Researcher: The surface this nanobody covers, on a cupin domain from Peptoniphilaceae, is a patch of strands and their adjoining loops, with a mix of hydrophobic, polar and charged side chains.

The target sequence is MKYSVKDTSAKAHNIYESDNQVVTHLNLKAGESIPSHNSDMSVVVVIYEGEIIFTEENKDYTIKAGDIITLKPNLSHSLKALEDSKLMVIKSDLK

The starting binder is QVQLVESGGGLVQPGRSLRLSCAASGYLLILDRAAWYRQAPGKQRELVASIGVIGRTKYADSVKGRFTISRDNGKNTVYLQMNSLKPEDTAVYYCNVSNGTYWGQGTQVTVSS

The two are predicted to dock like this:
Amino acid sequence: MKYSVKDTSAKAHNIYESDNQVVTHLNLKAGESIPSHNSDMSVVVVIYEGEIIFTEENKDYTIKAGDIITLKPNLSHSLKALEDSKLMVIKSDLK
Amino acid sequence: QVQLVESGGGLVQPGRSLRLSCAASGYLLILDRAAWYRQAPGKQRELVASIGVIGRTKYADSVKGRFTISRDNGKNTVYLQMNSLKPEDTAVYYCNVSNGTYWGQGTQVTVSS
């Protein structure tokens, strides 16, 4: 099945949901942040436009198109957009 | 600047219903699990209900079948529908996100004749 971004103006919306997986699209303007939080699921972040600082615990990563971030469950993280950025956040229950 | 504001508490008679709301600002509820906790006088805070990002719900045994947690990502709000209220449900109810990272100030629910 093919799924597409539905609302490019929304800051966040889910484009795919199943019993064990969610794909959320994030549309961040330059300077916007997602405050520190954690998930009980495995997380993959795929940026496809722009540039963000991704912070895991105390480590910062600058990521742009072509980069991904992976997180094990329960690790605290935050995001800050350096420019207008678009990304997919894939959350999976992988046991 | 994460803020969680609970509302919908009050004084009600046994057997009645209340709907609690938790409105979030500075935080997107779509990103993570949300939960309701409660604390009665002299007792420890206890989990009442939680809802995960994939919609899986969890309930304390004492509220199963009576309470329903739900979430509206468009309104950035999580709800607790409380039916068939009993005196033992009397407590301050707290909204929580990010596994204890962010808490609301609480809303009082009192169930009394």
């Amino acid at each position: 099945m093919k799924y597409s971004v539905k609302d490019t103006s929304a800051k966040a919306h889910n484009i795919y949901e199943s019993d064990n997986q969610v794909v959320t699209h994030l549309n961040l303007k330059a300077g916007e942040s997602i405050p520190s939080h954690n998930s009980d699921m495995s997380v993959v972040v795929v940026i496809y436009e722009g540039e963000i600082i991704f912070t895991e615990e105390n480590k910062d990563y600058t990521i742009k198109a072509g980069d991904i971030i992976t997180l094990k469950p329960n690790l605290s993280h935050s995001l800050k957009a350096l420019e207008d950025s678009k990304l997919m956040v894939i959350k999976s229950d992988l046991k | 600047q994460v803020q969680l504001v609970e509302s919908g508490g009050g004084l009600v008679q046994p057997g009645r219903s209340l709907r609690l709301s938790c409105a979030a600002s500075g935080y997107l509820l779509i990103l993570d699990r949300a939960a309701w906790y409660r604390q009665a006088p002299g007792k420890q805070r206890e989990l009442v209900a939680s809802i995960g990002v994939i919609g899986r719900t969890k309930y304390a045994d004492s509220v199963k079948g009576r309470f329903t947690i739900s979430r509206d990502n468009g309104k950035n709000t999580v709800y607790l529908q409380m039916n068939s209220l009993k005196p033992e449900d009397t407590a301050v109810y707290y909204c929580n996100v990010s596994n204890g990272t962010y808490w609301g100030q609480g809303t009082q629910v009192t169930v009394s004749s």

Modeller: The binder's CDR1 lies against target K11 to N14, I34, H37 and K91. CDR2 meets target D19 to V22, M41 and D93, and CDR3 follows the target loop from S36 to N38. Numbering is sequential along each chain, without an antibody scheme. All structures and binding outcomes here are computed, not measured. Each variant is made from, and compared with, the incumbent, the best design so far.

Researcher: Does the binder replacement I54L, in CDR2, reduce affinity for the target?

Modeller: No, predicted affinity stays about as it is. Isoleucine rests against target N20, Q21, V22 and M41. Leucine trades V22 for target D19, while binder V53 takes up the V22 contact. A similarly sized aliphatic group seems to serve equally well, and the starting design remains the incumbent.

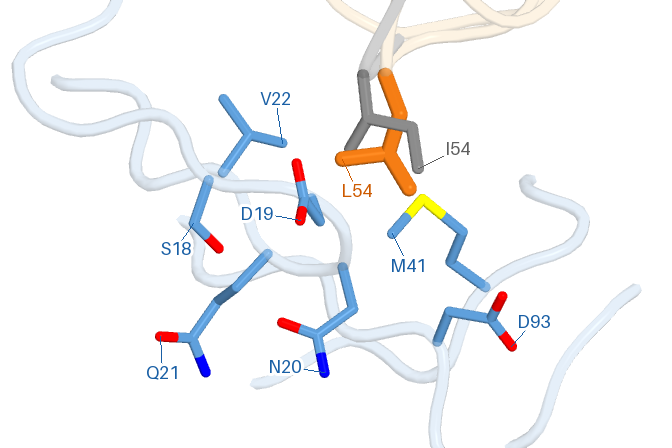
I54L, with the old side chain gray, the new one orange and target residues blue, including N20, Q21, V22 and M41. Dashes in these pictures mark polar contacts in a single prediction; the text follows the consensus of the predictions, so the two can differ.

Researcher: Does L31F, in CDR1, compromise binding relative to the incumbent?

Modeller: Yes, modelled binding is weaker. Both residues make a backbone hydrogen bond to target K91 and touch target I34, but phenylalanine meets target L26 in place of H37. The rigid ring may fit this spot less well than leucine.

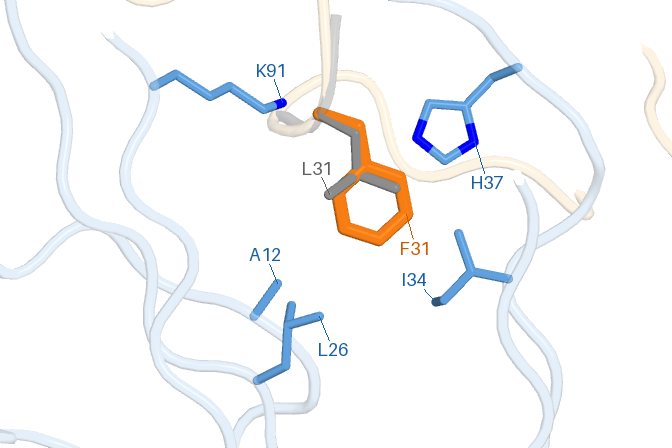
L31F beside target L26, I34, H37 and K91.

Researcher: Does R56Q, in CDR2, improve affinity?

Modeller: No, predicted affinity is about steady. Arginine forms a salt bridge with target D93 and a hydrogen bond to the backbone of target D19. Glutamine holds no lasting contact, though binder V53 gains one with target V22. Arginine's bonds may add little overall, perhaps because water competes for them.

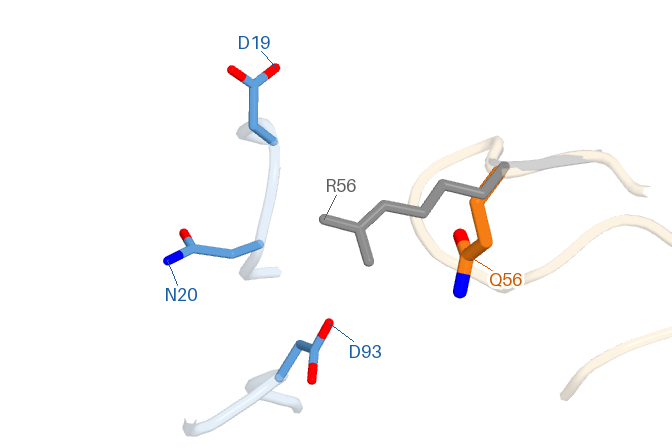
R56Q with target D19, N20 and D93.

Researcher: Is the I54Y variant predicted to be the better binder?

Modeller: No, it is predicted to be far worse. Tyrosine touches target D19, N20, Q21 and M41, just as the tolerated leucine does. However, the bridge from binder R56 to target D93 and the contact of binder L31 with target H37 disappear, while other contacts form. Losing that bridge is harmless in R56Q, so the ring's bulk is a likelier cause.

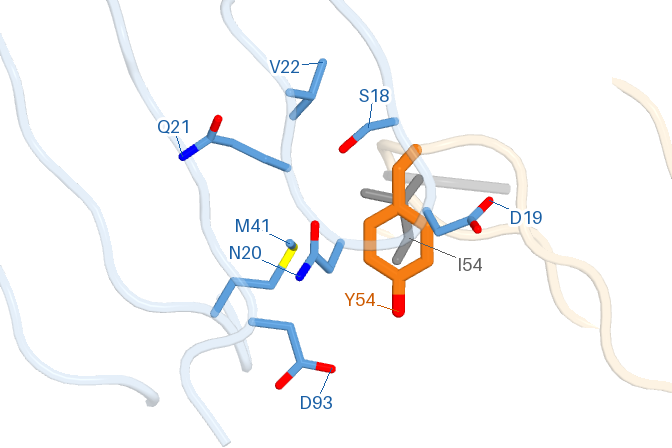
I54Y among target D19, N20, Q21, M41 and D93.

Researcher: Where does R56N land relative to the incumbent?

Modeller: About on par in predicted binding. Asparagine gives up the bonds to target D19 and D93 and finds no stable partner. Binder I54 gains target D19, and binder L31 loses target H37. This second neutral replacement again suggests that the charge is dispensable.

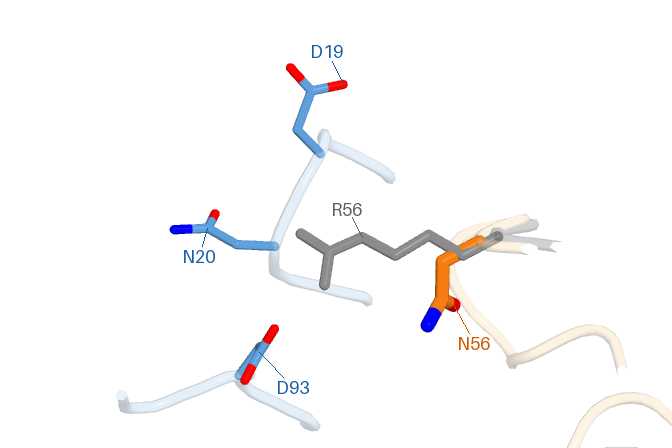
R56N near target D19, N20 and D93.

Researcher: Does V53Y, in CDR2, reduce affinity?

Modeller: Yes, it reduces predicted affinity. Valine only grazes target V22, M41 and K91. Tyrosine lies against target S39, M41 and K91 and hydrogen-bonds to S39 and the D40 backbone, but binder I54 loses target N20 and M41. The ring may win its contacts at its neighbour's expense.

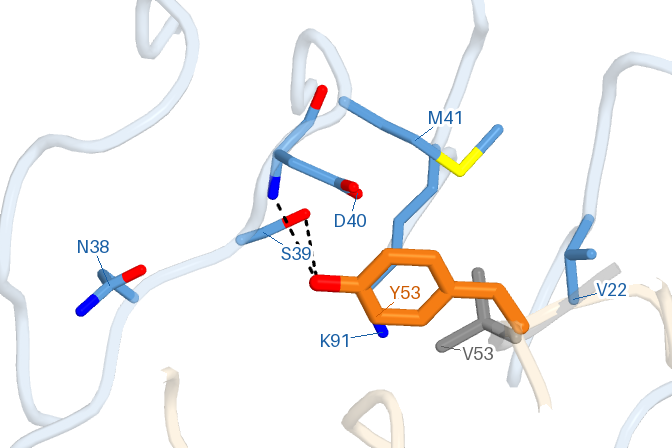
V53Y facing target S39, D40, M41 and K91.

Researcher: Does V53W compromise binding?

Modeller: Yes, computed binding suffers. Tryptophan turns valine's glancing contacts with target V22, M41 and K91 into closer packing. Meanwhile, binder I54 leaves target N20 and V22 and picks up E17, and binder L31 loses target H37. Both aromatic replacements appear to crowd I54.

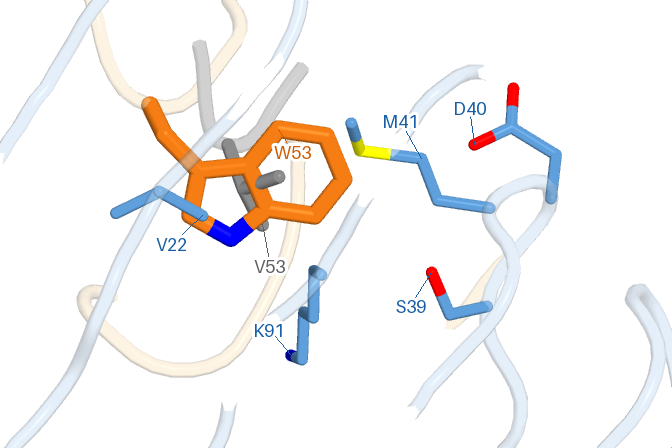
V53W next to target V22, M41 and K91.

Researcher: Can you tell me whether I30T, in CDR1, improves affinity?

Modeller: No, predicted affinity drops. Isoleucine lies along target A12, H13 and N14, whereas threonine offers only a hydrogen bond to N14. That bond apparently cannot make up for the lost nonpolar cover over the strand.

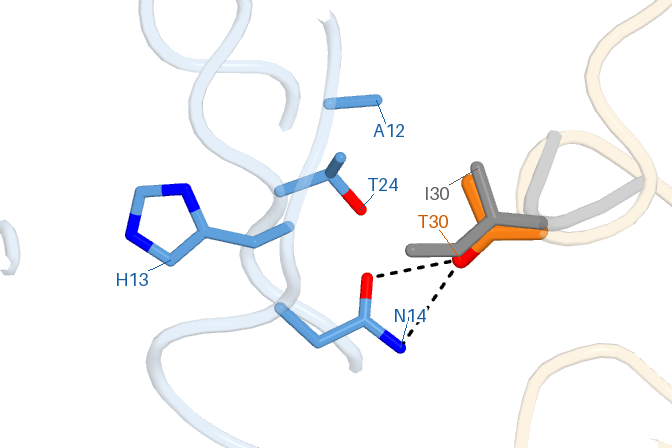
I30T alongside target A12, H13 and N14.

Researcher: Is L31D predicted to bind better?

Modeller: No, it is predicted to bind far worse. No reliable bound arrangement emerges, so its contacts cannot be described. Leucine sits against target I34 and H37, and burying a carboxylate there would plausibly be costly, since it must shed its water.

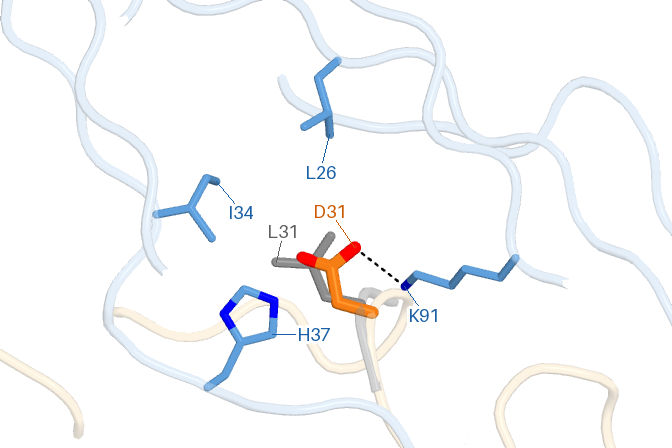
L31D with target L26, I34, H37 and K91.

Researcher: Where does I30Y land against the incumbent?

Modeller: Below it in modelled binding. Tyrosine touches target A12 and hydrogen-bonds to its backbone, but abandons target H13 and N14. The larger side chain seems unable to follow the strand as isoleucine does.

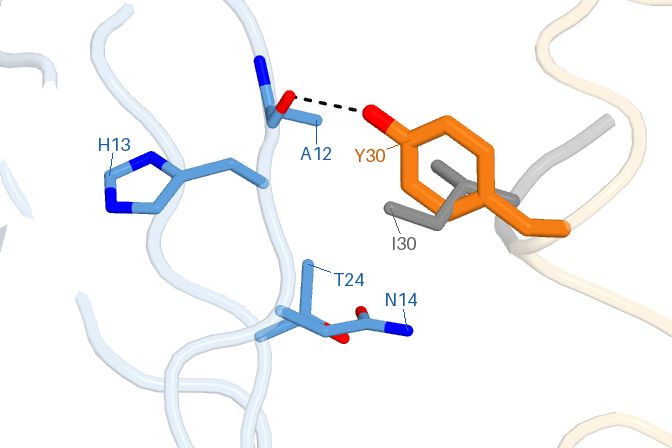
I30Y beside target A12, H13 and N14.

Researcher: Does I30V lower affinity?

Modeller: Yes, expected affinity falls. Valine, one carbon smaller, merely brushes target A12, N14 and K91. Taken with threonine and tyrosine, this suggests that covering the strand takes isoleucine's reach and shape as well as its hydrophobicity.

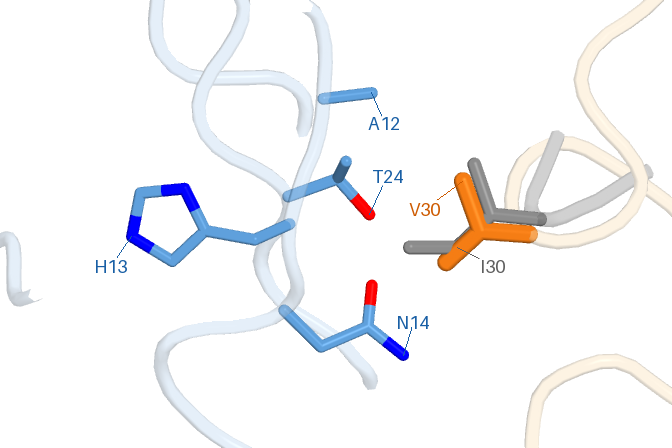
I30V near target A12, H13, N14 and T24.

Researcher: Does L28I, also in CDR1, compromise binding?

Modeller: Yes, it is predicted to weaken it. Isoleucine keeps leucine's contact with target K11 and adds target A12 and I34, yet binder I30 loses target N14 and binder I54 loses target V22. Branching closer to the backbone may shift how the binder sits.

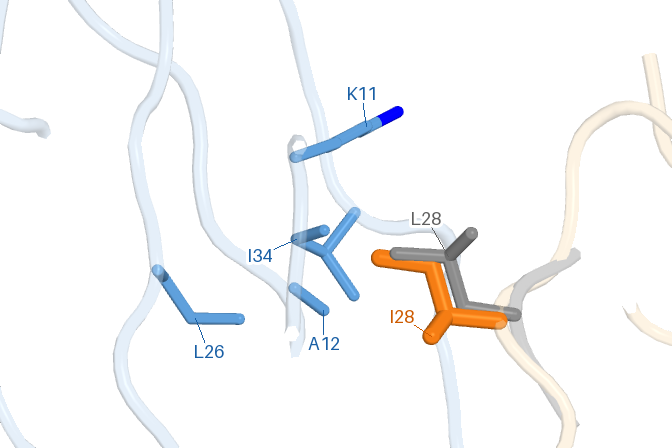
L28I among target K11, A12, L26 and I34.

Researcher: Does N99L, in CDR3, improve affinity?

Modeller: No, computed affinity is roughly unchanged. Asparagine skims target N38 and N74, while leucine settles against target N38 and D40. Binder V53 gains target V22 and binder L31 loses target H37, so the changes may cancel.

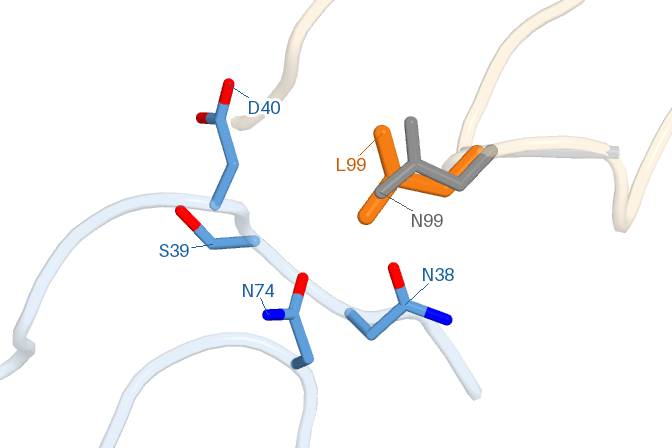
N99L with target N38, D40 and N74.

Researcher: Is Y27T, in CDR1, predicted to give the better binder?

Modeller: No, it is predicted to be worse. Tyrosine leans on target H37, whereas threonine meets target K11 and A12. Binder L28 moves the opposite way, from K11 to target P35 and H37. That exchange suggests the ring helps hold CDR1 in position.

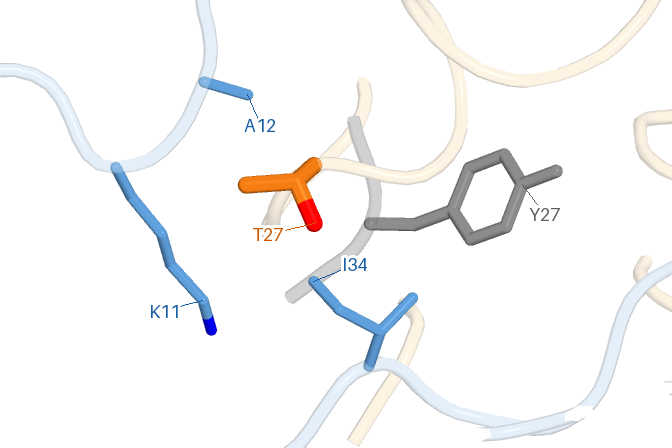
Y27T, with the old binder laid onto the new pose, near target K11, A12 and I34.

Researcher: Where does D32S, in CDR1, land relative to the incumbent?

Modeller: Above it in predicted binding, so this variant becomes the incumbent. Aspartate lightly touches target H37, N38, S39 and K91, and serine only grazes N38 and K91. The gains lie elsewhere: binder Y27 meets target P35, binder V53 meets target V22, and binder T101 hydrogen-bonds to target N38. Removing a poorly paired charge may let the loops settle, but those contacts also appear in losing variants and do not fully explain the result.

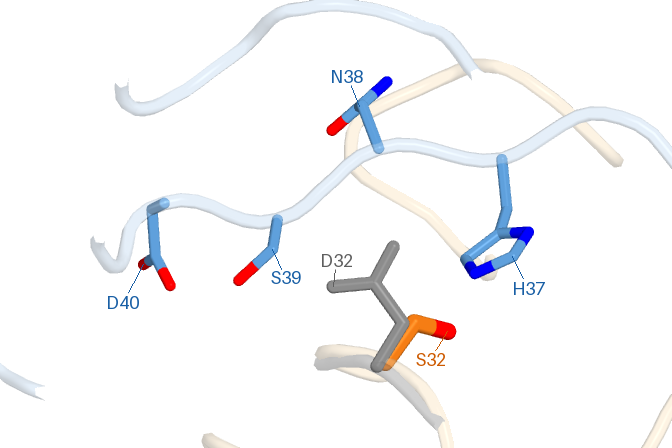
D32S beside target H37, N38, S39 and D40.

Researcher: With D32S in place, does V53E reduce affinity?

Modeller: No, it raises predicted affinity and joins D32S in the incumbent. Valine's contact with target V22 gives way to a salt bridge with target K91, a hydrogen bond to target S39, and packing against target M41 and K91. These apparently outweigh the nearby negative charge of target D40 and binder L31's loss of target H37. Unlike the rings tried before D32S, the flexible glutamate leaves binder I54's contacts intact.

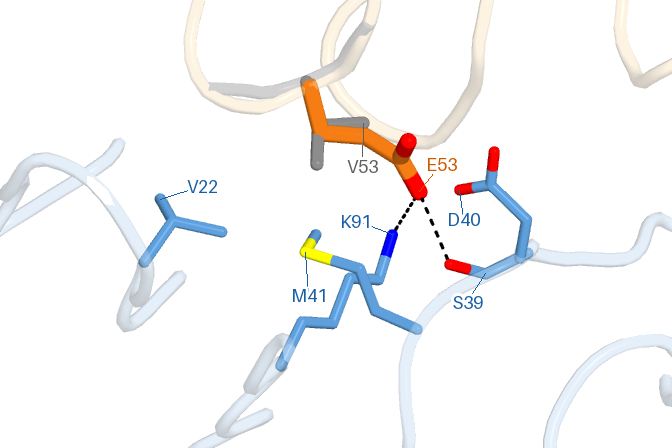
V53E facing target S39, D40, M41 and K91.

Researcher: Does S98Q, in CDR3, compromise binding relative to this incumbent?

Modeller: Yes, modelled binding is far weaker. Glutamine keeps serine's contact with target H37 and its hydrogen bond to the backbone of target N38, but loses the bond from its own backbone to N38. Binder N99 and T101 also lose their bonds to N38, and binder R33 loses its salt bridge with target D40. The longer side chain probably disrupts this network, and extra CDR1 packing does not compensate.

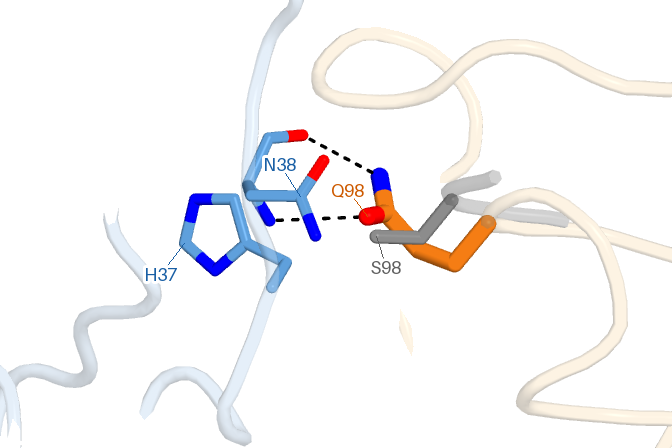
S98Q next to target H37 and N38.

Researcher: Does S98N improve affinity?

Modeller: No, predicted affinity drops. Asparagine also retains target H37 and the bond to the N38 backbone, while the same three bonds to target N38 disappear. Binder R33 keeps its salt bridge, which may explain why the penalty is smaller than with glutamine.

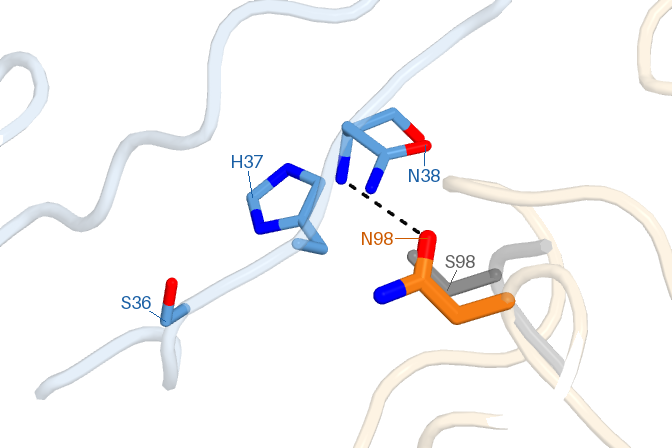
S98N alongside target S36, H37 and N38.

Researcher: Is the N99K variant predicted to be the better binder?

Modeller: No, it is predicted to be comparable, and the incumbent stays. Asparagine now hydrogen-bonds to target N38, which lysine scarcely reaches. That bond alone therefore seems to matter little.

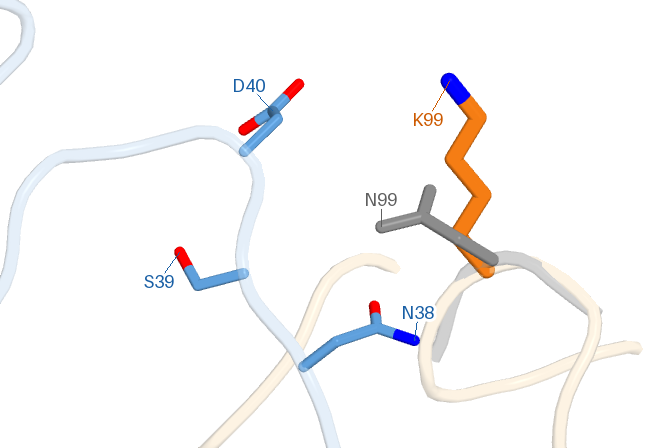
N99K near target N38, S39 and D40.

Researcher: Which design is best overall?

Modeller: D32S/V53E is predicted to bind better than the start, with moderate confidence in its modelled interface. Its sequence is QVQLVESGGGLVQPGRSLRLSCAASGYLLILSRAAWYRQAPGKQRELVASIGEIGRTKYADSVKGRFTISRDNGKNTVYLQMNSLKPEDTAVYYCNVSNGTYWGQGTQVTVSS

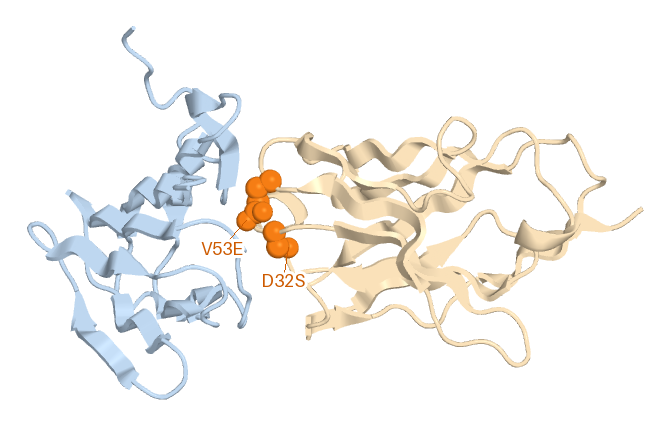
The whole final complex, with the target pale blue, the binder pale orange and the D32S/V53E side chains as orange spheres.

Researcher: What does this target want from a binder?

Modeller: The predictions favor closely fitted hydrophobic side chains in the binder's CDR1: aromatic Y27 against target P35 and H37, L28 against target K11, I30 along target H13 and N14, and L31 against target I34. Shape appears to count, since even conservative replacements at 28 and 30 lower predicted binding. At binder position 32, small, neutral serine is preferred to aspartate.

In CDR2, they favor glutamate at 53, paired with target K91 and S39, and isoleucine or leucine at 54, against target N20, Q21 and M41. In CDR3, they favor serine at 98, which seems to leave room for the hydrogen bonds around target N38. Binder positions 56 and 99 tolerate the replacements tried, without benefit.

The predictions argue most strongly against aspartate at binder position 31, tyrosine at 54 and glutamine at 98. They also disfavor rings at 30, 31 and 53, threonine at 27 or 30, and asparagine at 98. Extra contacts at one position are a poor guide when its neighbours lose theirs.